Mutating a minibinder against a RelE/ParE family toxin

The target is a type II toxin-antitoxin system RelE/ParE family toxin from Actinomycetota, possibly just one domain of it.

Target sequence: MVEIESWIVEYYEGRDTFSSFESWMDSLSDVKFAALSAAIELVLVPNGLKLIGTPWLKHVEKGIFEFRIKYSAADIKAMYANLEINSPMPPAKILIRLFIHFHGSKIILLLNGYDKARNDKPKRQQMEIKLARLRLQRWRAGNKF

Starting binder sequence: VDLSPLENPEDRRKAALIFLLLVAQGISEEEVFERFRAAAREEFGYTPEIARILFERYKEQAQ

Here is the predicted structure of the unmutated complex.
């Protein structure tokens, strides 16, 4: 029997002046939230670091990756859950970015996210990267081994 | 119309997934709505009025 390893997802829950990860998720339209949920469940959790070298995952800086979602929930289920679909065209532009950390070969920490379809300015992405860095530093300080 | 069921985001998000999967079957919009309304009632207890509101909302969100 081939062992299948699954990653455990944790949300960053520390308090700062920015929207919590959960609050940001709640701000998404239901269609975008469905894409986020499908991508995490069917792509990120089963594969983790195996996504390096694919369009799904980009290295940003030490300890931080960008998980990149560009498909609807129906498309993701078709690709990764053997769901047959007959409609060839989802018109909605999904461009969701999550900044994440892989910890101990077991945990995927979700630091922050943004909806690039609503704001595609380089300044915004740089601000989100800075936030991810700060949250990772704080998370590590709170999780001293 | 009582819109309080729309305050439960967990149910709403599951409904959005049901909508997307029905659209992906390539059936007519009428048939999508009929199946969506039935599933929404069975899974979440949504009234026909709530189902129509969500159906129109998700059509916009999916464009």

Every structure and every verdict on binding below was computed, and none was measured.

Step 1. With the starting design as the reference, the first mutation was Q to W at position 25, in the binder's second helix. The backbone of Q25 made a hydrogen bond to N86 in a target loop. By the model, the variant was much less likely to bind. It had no reliable placement on the target. A backbone bond can survive a change of side chain, so the trouble may have been fitting tryptophan's large rings beside that loop.

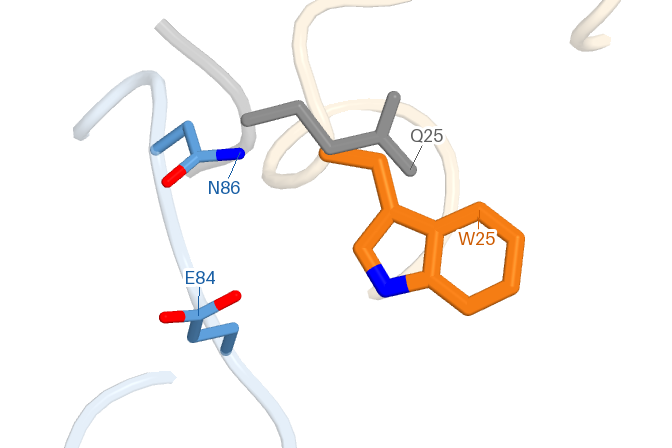
Q to W at position 25 near target E84 and N86, with the old side chain in gray, the new one in orange and target residues in blue. Throughout, dashed lines are the polar contacts of just the one model drawn; the discussion ignores those that don't recur across predictions.

Step 2. Earlier in the same helix, A16 rested against the target's D30, and this step changed A to L at position 16. The predicted chance of binding fell sharply, and no convincing complex emerged. Alanine lets a helix lie very close to its partner, and leucine's three extra carbons probably needed more room than this spot offered.

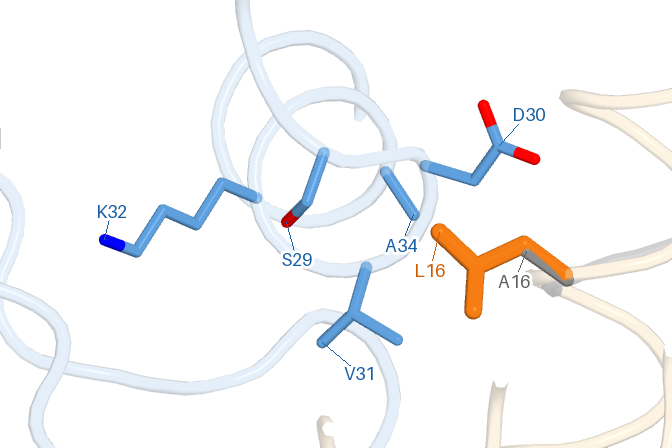
A to L at position 16, overlaid on the reference pose beside target D30, V31 and A34.

Step 3. Next came Q to F at position 61, in the binder's fourth helix. Q61 packed against target S29 and V31 and made hydrogen bonds to the backbone of D30 and V31. The model judged the variant less likely to bind and could not place it with confidence. Phenylalanine can pack, but it has no amide to offer a stretch of target backbone, which plausibly accounts for the loss.

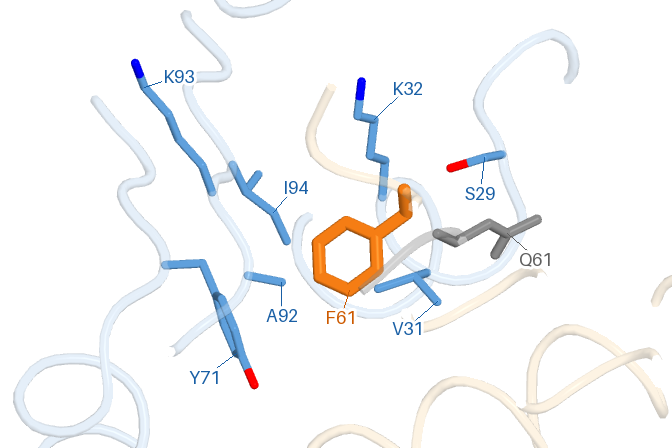
Q to F at position 61, with target S29, V31, Y71 and K93 among the residues shown.

Step 4. Two mutations in the fourth helix came together: Y to H at position 58 and Q to V at position 61. Y58 both packed on and hydrogen-bonded to target D30, while Q61 held the target's S29 to V31 segment. Binding became far less likely in the prediction, with no settled pose. Histidine has a shorter reach than tyrosine, and valine's side chain cannot make hydrogen bonds. Either change could have loosened the grip on this segment.

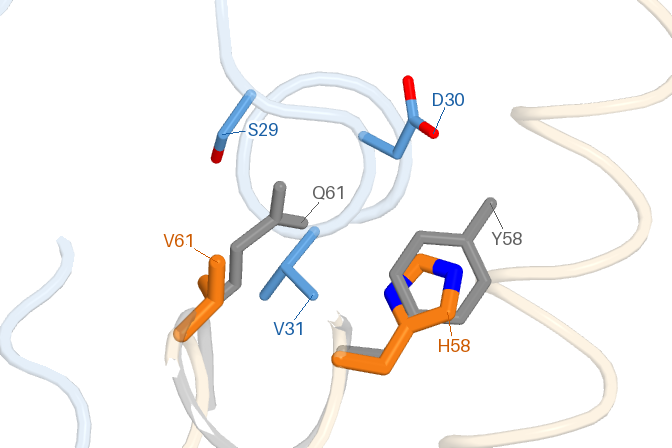
Y to H at position 58 and Q to V at position 61, overlaid on the reference pose by target S29, D30 and V31.

Step 5. This step paired R to Y at position 13 with A to I at position 16. R13 formed a salt bridge with target D26 and lay against F33, and A16 touched D30. The pair was much less likely to bind, by the model, and its position on the target was uncertain. Tyrosine gave up a positive charge, and isoleucine added bulk where leucine had already fared poorly. The two effects could not be separated.

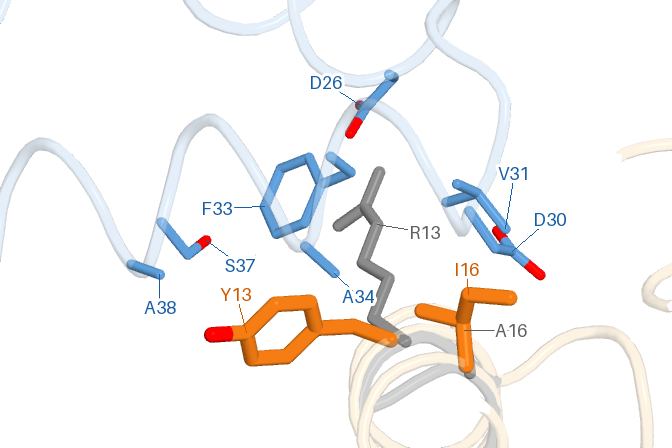
R to Y at position 13 and A to I at position 16, overlaid on the reference pose near target D26, D30 and F33.

Step 6. The binder's R12 packed against target D30 and formed a salt bridge with it. The mutation was R to K at position 12. The model rated binding far less likely and found no dependable pose. Since lysine is also positive, charge alone was evidently not enough. Arginine reaches farther, and its flat guanidinium group can make two hydrogen bonds to a carboxylate at once, a geometry that D30 may need.

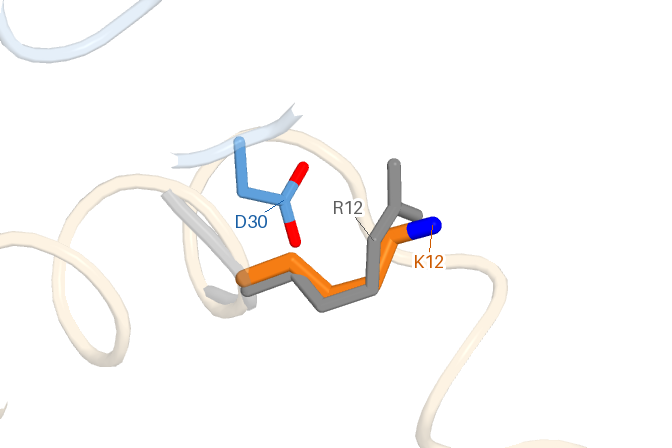
R to K at position 12, overlaid on the reference pose next to target D30.

Step 7. In the second helix, L21 sat against target A74 and L83, and it was changed from L to D at position 21. The result was less likely to bind, according to the model, and lacked a clear docking position. A short, charged side chain is a poor match for two nonpolar neighbours, which would take away its water and offer no compensating bonds. Aspartate is also less comfortable in a helix than leucine.

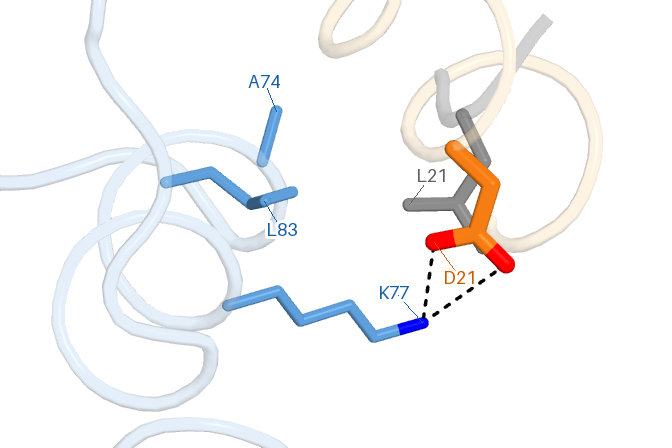
L to D at position 21, shown with target A74, K77 and L83.

Step 8. The mutation here was Q to L at position 61, replacing the side chain that packed on target S29 and V31 and bonded to the backbone of D30 and V31. Predicted binding became much less likely, and the complex was poorly defined. Leucine is close to glutamine in size, so together with the phenylalanine result this pointed to the polar amide as the feature that mattered.

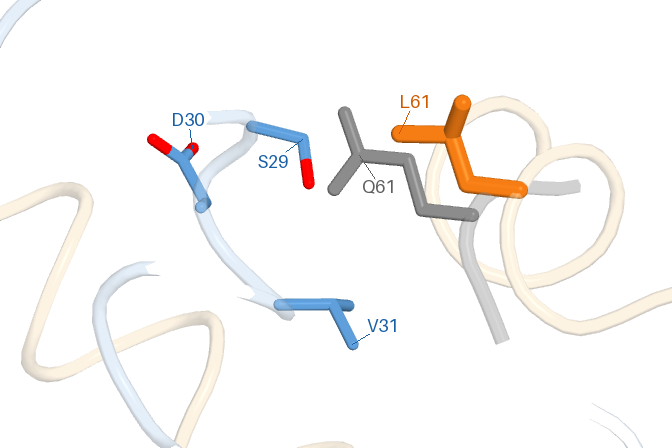
Q to L at position 61, overlaid on the reference pose beside target S29, D30 and V31.

Step 9. The arginine paired with target D30 was changed again, this time R to I at position 12. By the model, this binder was far less likely to bind than the reference. No trustworthy pose was found. Isoleucine has neither arginine's length nor its charge, so it presumably left D30 without its salt-bridge partner.

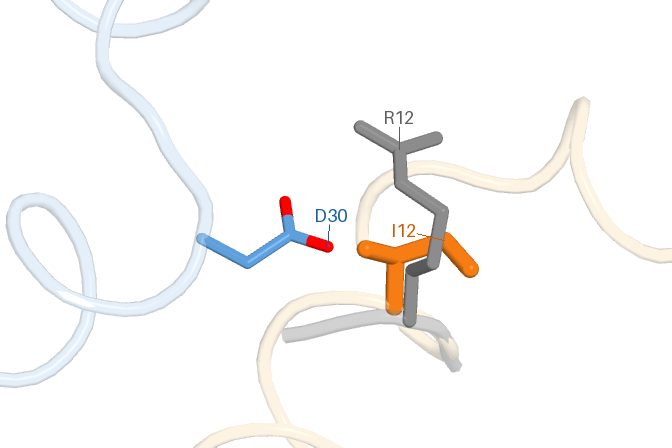
R to I at position 12, overlaid on the reference pose with target D30.

Step 10. R to F at position 12 was combined with R to K at position 13. The old side chains made salt bridges to target D30 and D26 respectively, and R13 also touched F33. The modelled likelihood of binding dropped steeply, leaving no firm placement. Phenylalanine cannot form a salt bridge, and losing R12 had been costly by itself, so this step said little about whether lysine could serve at position 13.

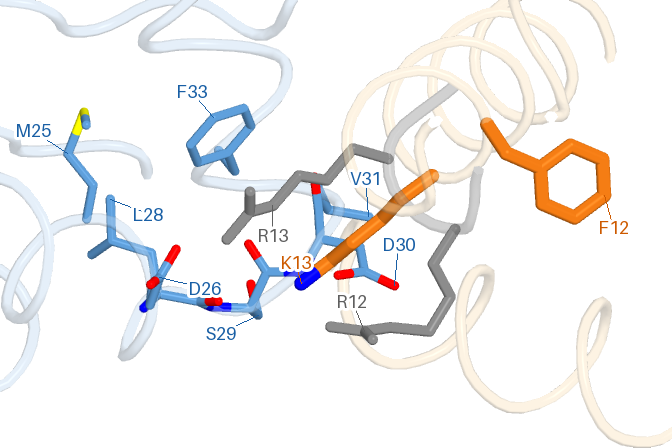
R to F at position 12 and R to K at position 13, overlaid on the reference pose near target D26, D30 and F33.

Step 11. The same two arginines, facing target D30, D26 and F33, underwent R to G at position 12 and R to W at position 13. The model found this variant much less likely to bind and could not dock it convincingly. Both positive charges opposite the target's aspartates were gone, and glycine may also have weakened the helix. Neither mutation could be singled out.

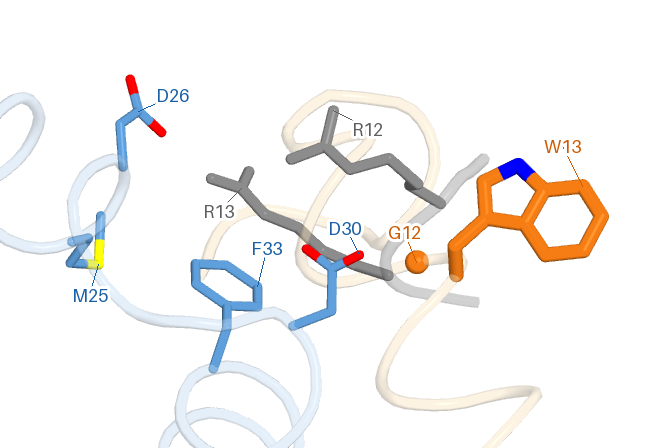
R to G at position 12 and R to W at position 13, overlaid on the reference pose by target D26, D30 and F33.

Step 12. The binder's L20 packed against V31 on a target helix, and the mutation was L to V at position 20. Binding was predicted to be less likely, with the pose left in doubt. Valine is nonpolar too, but it is shorter and branches next to the backbone. It may have fallen short of V31 or sat less well in the helix.

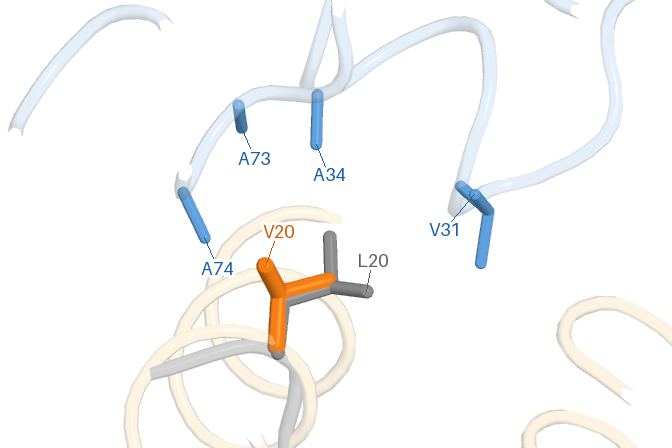
L to V at position 20, overlaid on the reference pose near target V31, A34 and A73.

Step 13. This step made A to M at position 24, late in the second helix. A24 packed on target I85, and its backbone hydrogen-bonded to the backbone of N86 and S87. By the model, the variant was more likely to bind, and it became the reference. The binder shifted, and M24 packed on target I76 in place of alanine's contacts. Binder R13 gained a hydrogen bond to the backbone of target D26, and binder A16 and F19 met target V31 and M89 respectively. Three contacts were lost: binder L17 with target K77, L21 with A74, and Q25 with N86. Flexible methionine probably suited the nonpolar I76, though the gain may have come from the new pose as a whole.

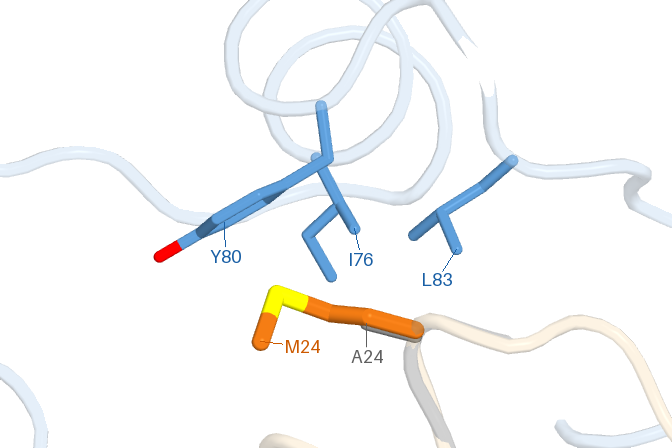
A to M at position 24 near target I76, Y80 and L83, with the earlier binder overlaid on the variant's pose.

Step 14. In the reference that now carried M24, Q25 had no consistent contact with the target. The mutation was Q to K at position 25. The model made this variant far less likely to bind and gave it no reliable pose. The contacts did not explain the drop. Even a residue that looked idle was not necessarily free to change.

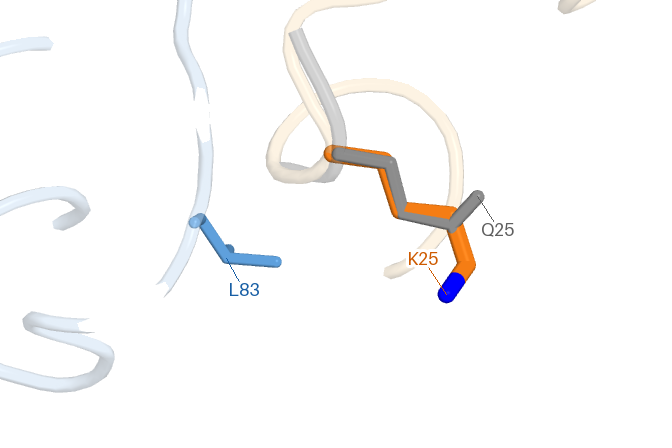
Q to K at position 25, overlaid on the reference pose beside target L83.

Step 15. Next was R to Q at position 12, where arginine still packed on target D30 and made its salt bridge. Binding was much less likely by the model's estimate, and the binder's location was again unclear. Glutamine can donate hydrogen bonds but is shorter and neutral. With the lysine and isoleucine results, this suggested that D30 wants arginine's charge and shape together.

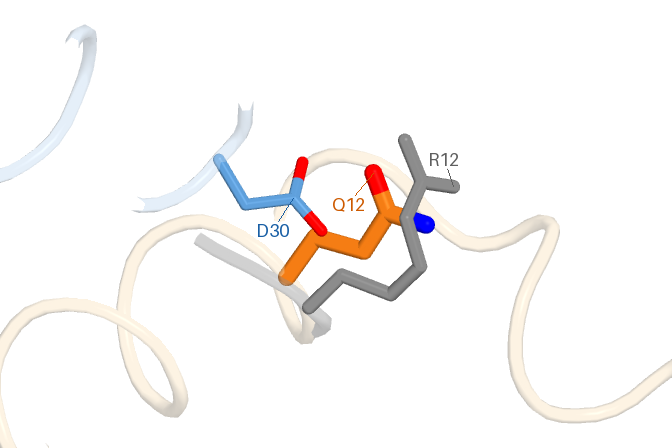
R to Q at position 12, overlaid on the reference pose opposite target D30.

Step 16. Near the start of the second helix, P9 made no lasting contact with the target. It was changed from P to K at position 9. The variant came out more likely to bind in the model and took over as the reference, keeping M24. K9 formed a salt bridge with target D26, which was already paired with the binder's R13. Position 9 lies one helical turn before 13, so lysine could reach the same aspartate, and this extra charge pair was the likely source of the gain.

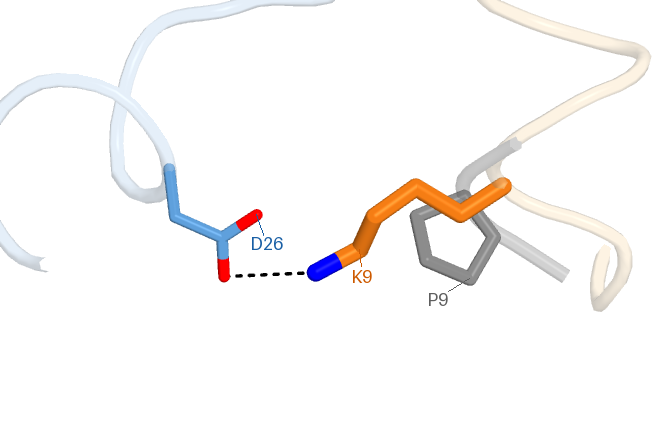
P to K at position 9, shown with target D26.

Step 17. This step combined M to A at position 24, restoring the original residue, with I to Q at position 27, in the loop after the second helix. In the current reference M24 packed on target Y71, and I27 only grazed P88 and M89. The model judged the pair much more likely to bind, and both were kept. The pose shifted again. A24 packed on target I76 and regained a backbone hydrogen bond with N86, while Q27 just brushed N86 and P88. Binder L21 and Q25 now packed on target Y80 and L83 respectively, and binder L20 lost a contact with target A34. Alanine may have let the helix settle closer to the target loop, and glutamine may suit a mostly exposed position, but neither was tested alone in this background.

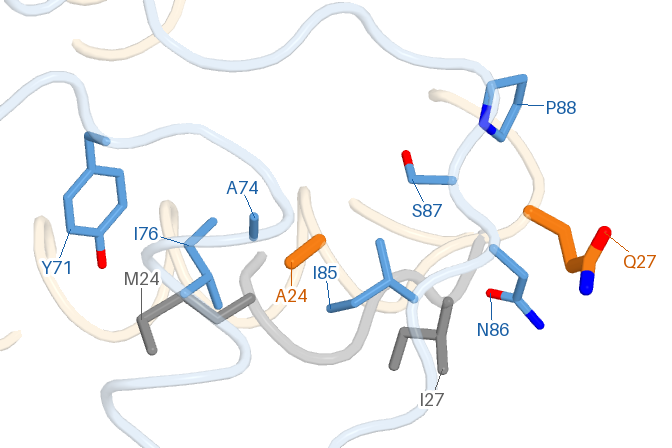
M to A at position 24 and I to Q at position 27, with target Y71, I76, N86 and P88 among the residues shown.

The design from step 17 was the best overall. It had a confidently predicted interface and was far more likely to bind than the starting design, by the model. Because position 24 had returned to alanine, it differed from the start only by K9 and Q27.

Final binder sequence: VDLSPLENKEDRRKAALIFLLLVAQGQSEEEVFERFRAAAREEFGYTPEIARILFERYKEQAQ

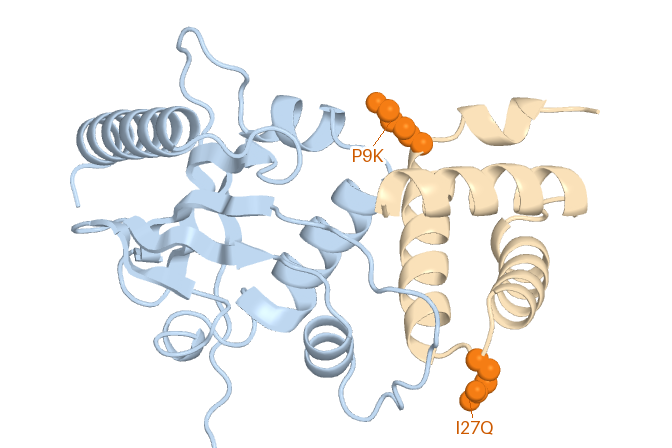
The final complex, with the target in pale blue, the binder in pale orange and the side chains that differ from the start as orange spheres.

The predictions favored a binder that met the target's D26 and D30 with positive side chains. Arginine at position 12 had the strongest support, since even lysine could not replace it opposite D30. K9 and R13 shared D26, and R13 also packed on F33, although it was never mutated alone. The fourth helix held the neighbouring target segment, with Y58 against D30 and V31 and with Q61 bonding to the backbone of V31. Nonpolar replacements at position 61 all fared worse.

Along the second helix, the model preferred a small alanine at 16, close against target D30 and V31. It favored leucine at 20 for target V31, A35 and Y71, and leucine at 21 for target Y80. Position 24 accepted methionine, but the best design paired alanine there with a polar Q27. Backbone hydrogen bonds completed the interface, linking binder V23, A24 and A62 to target S87, N86 and K93 respectively. The predictions argued against replacing R12, adding bulk at 16, shortening 20 to valine, putting aspartate at 21, or trading Q25 for tryptophan or lysine.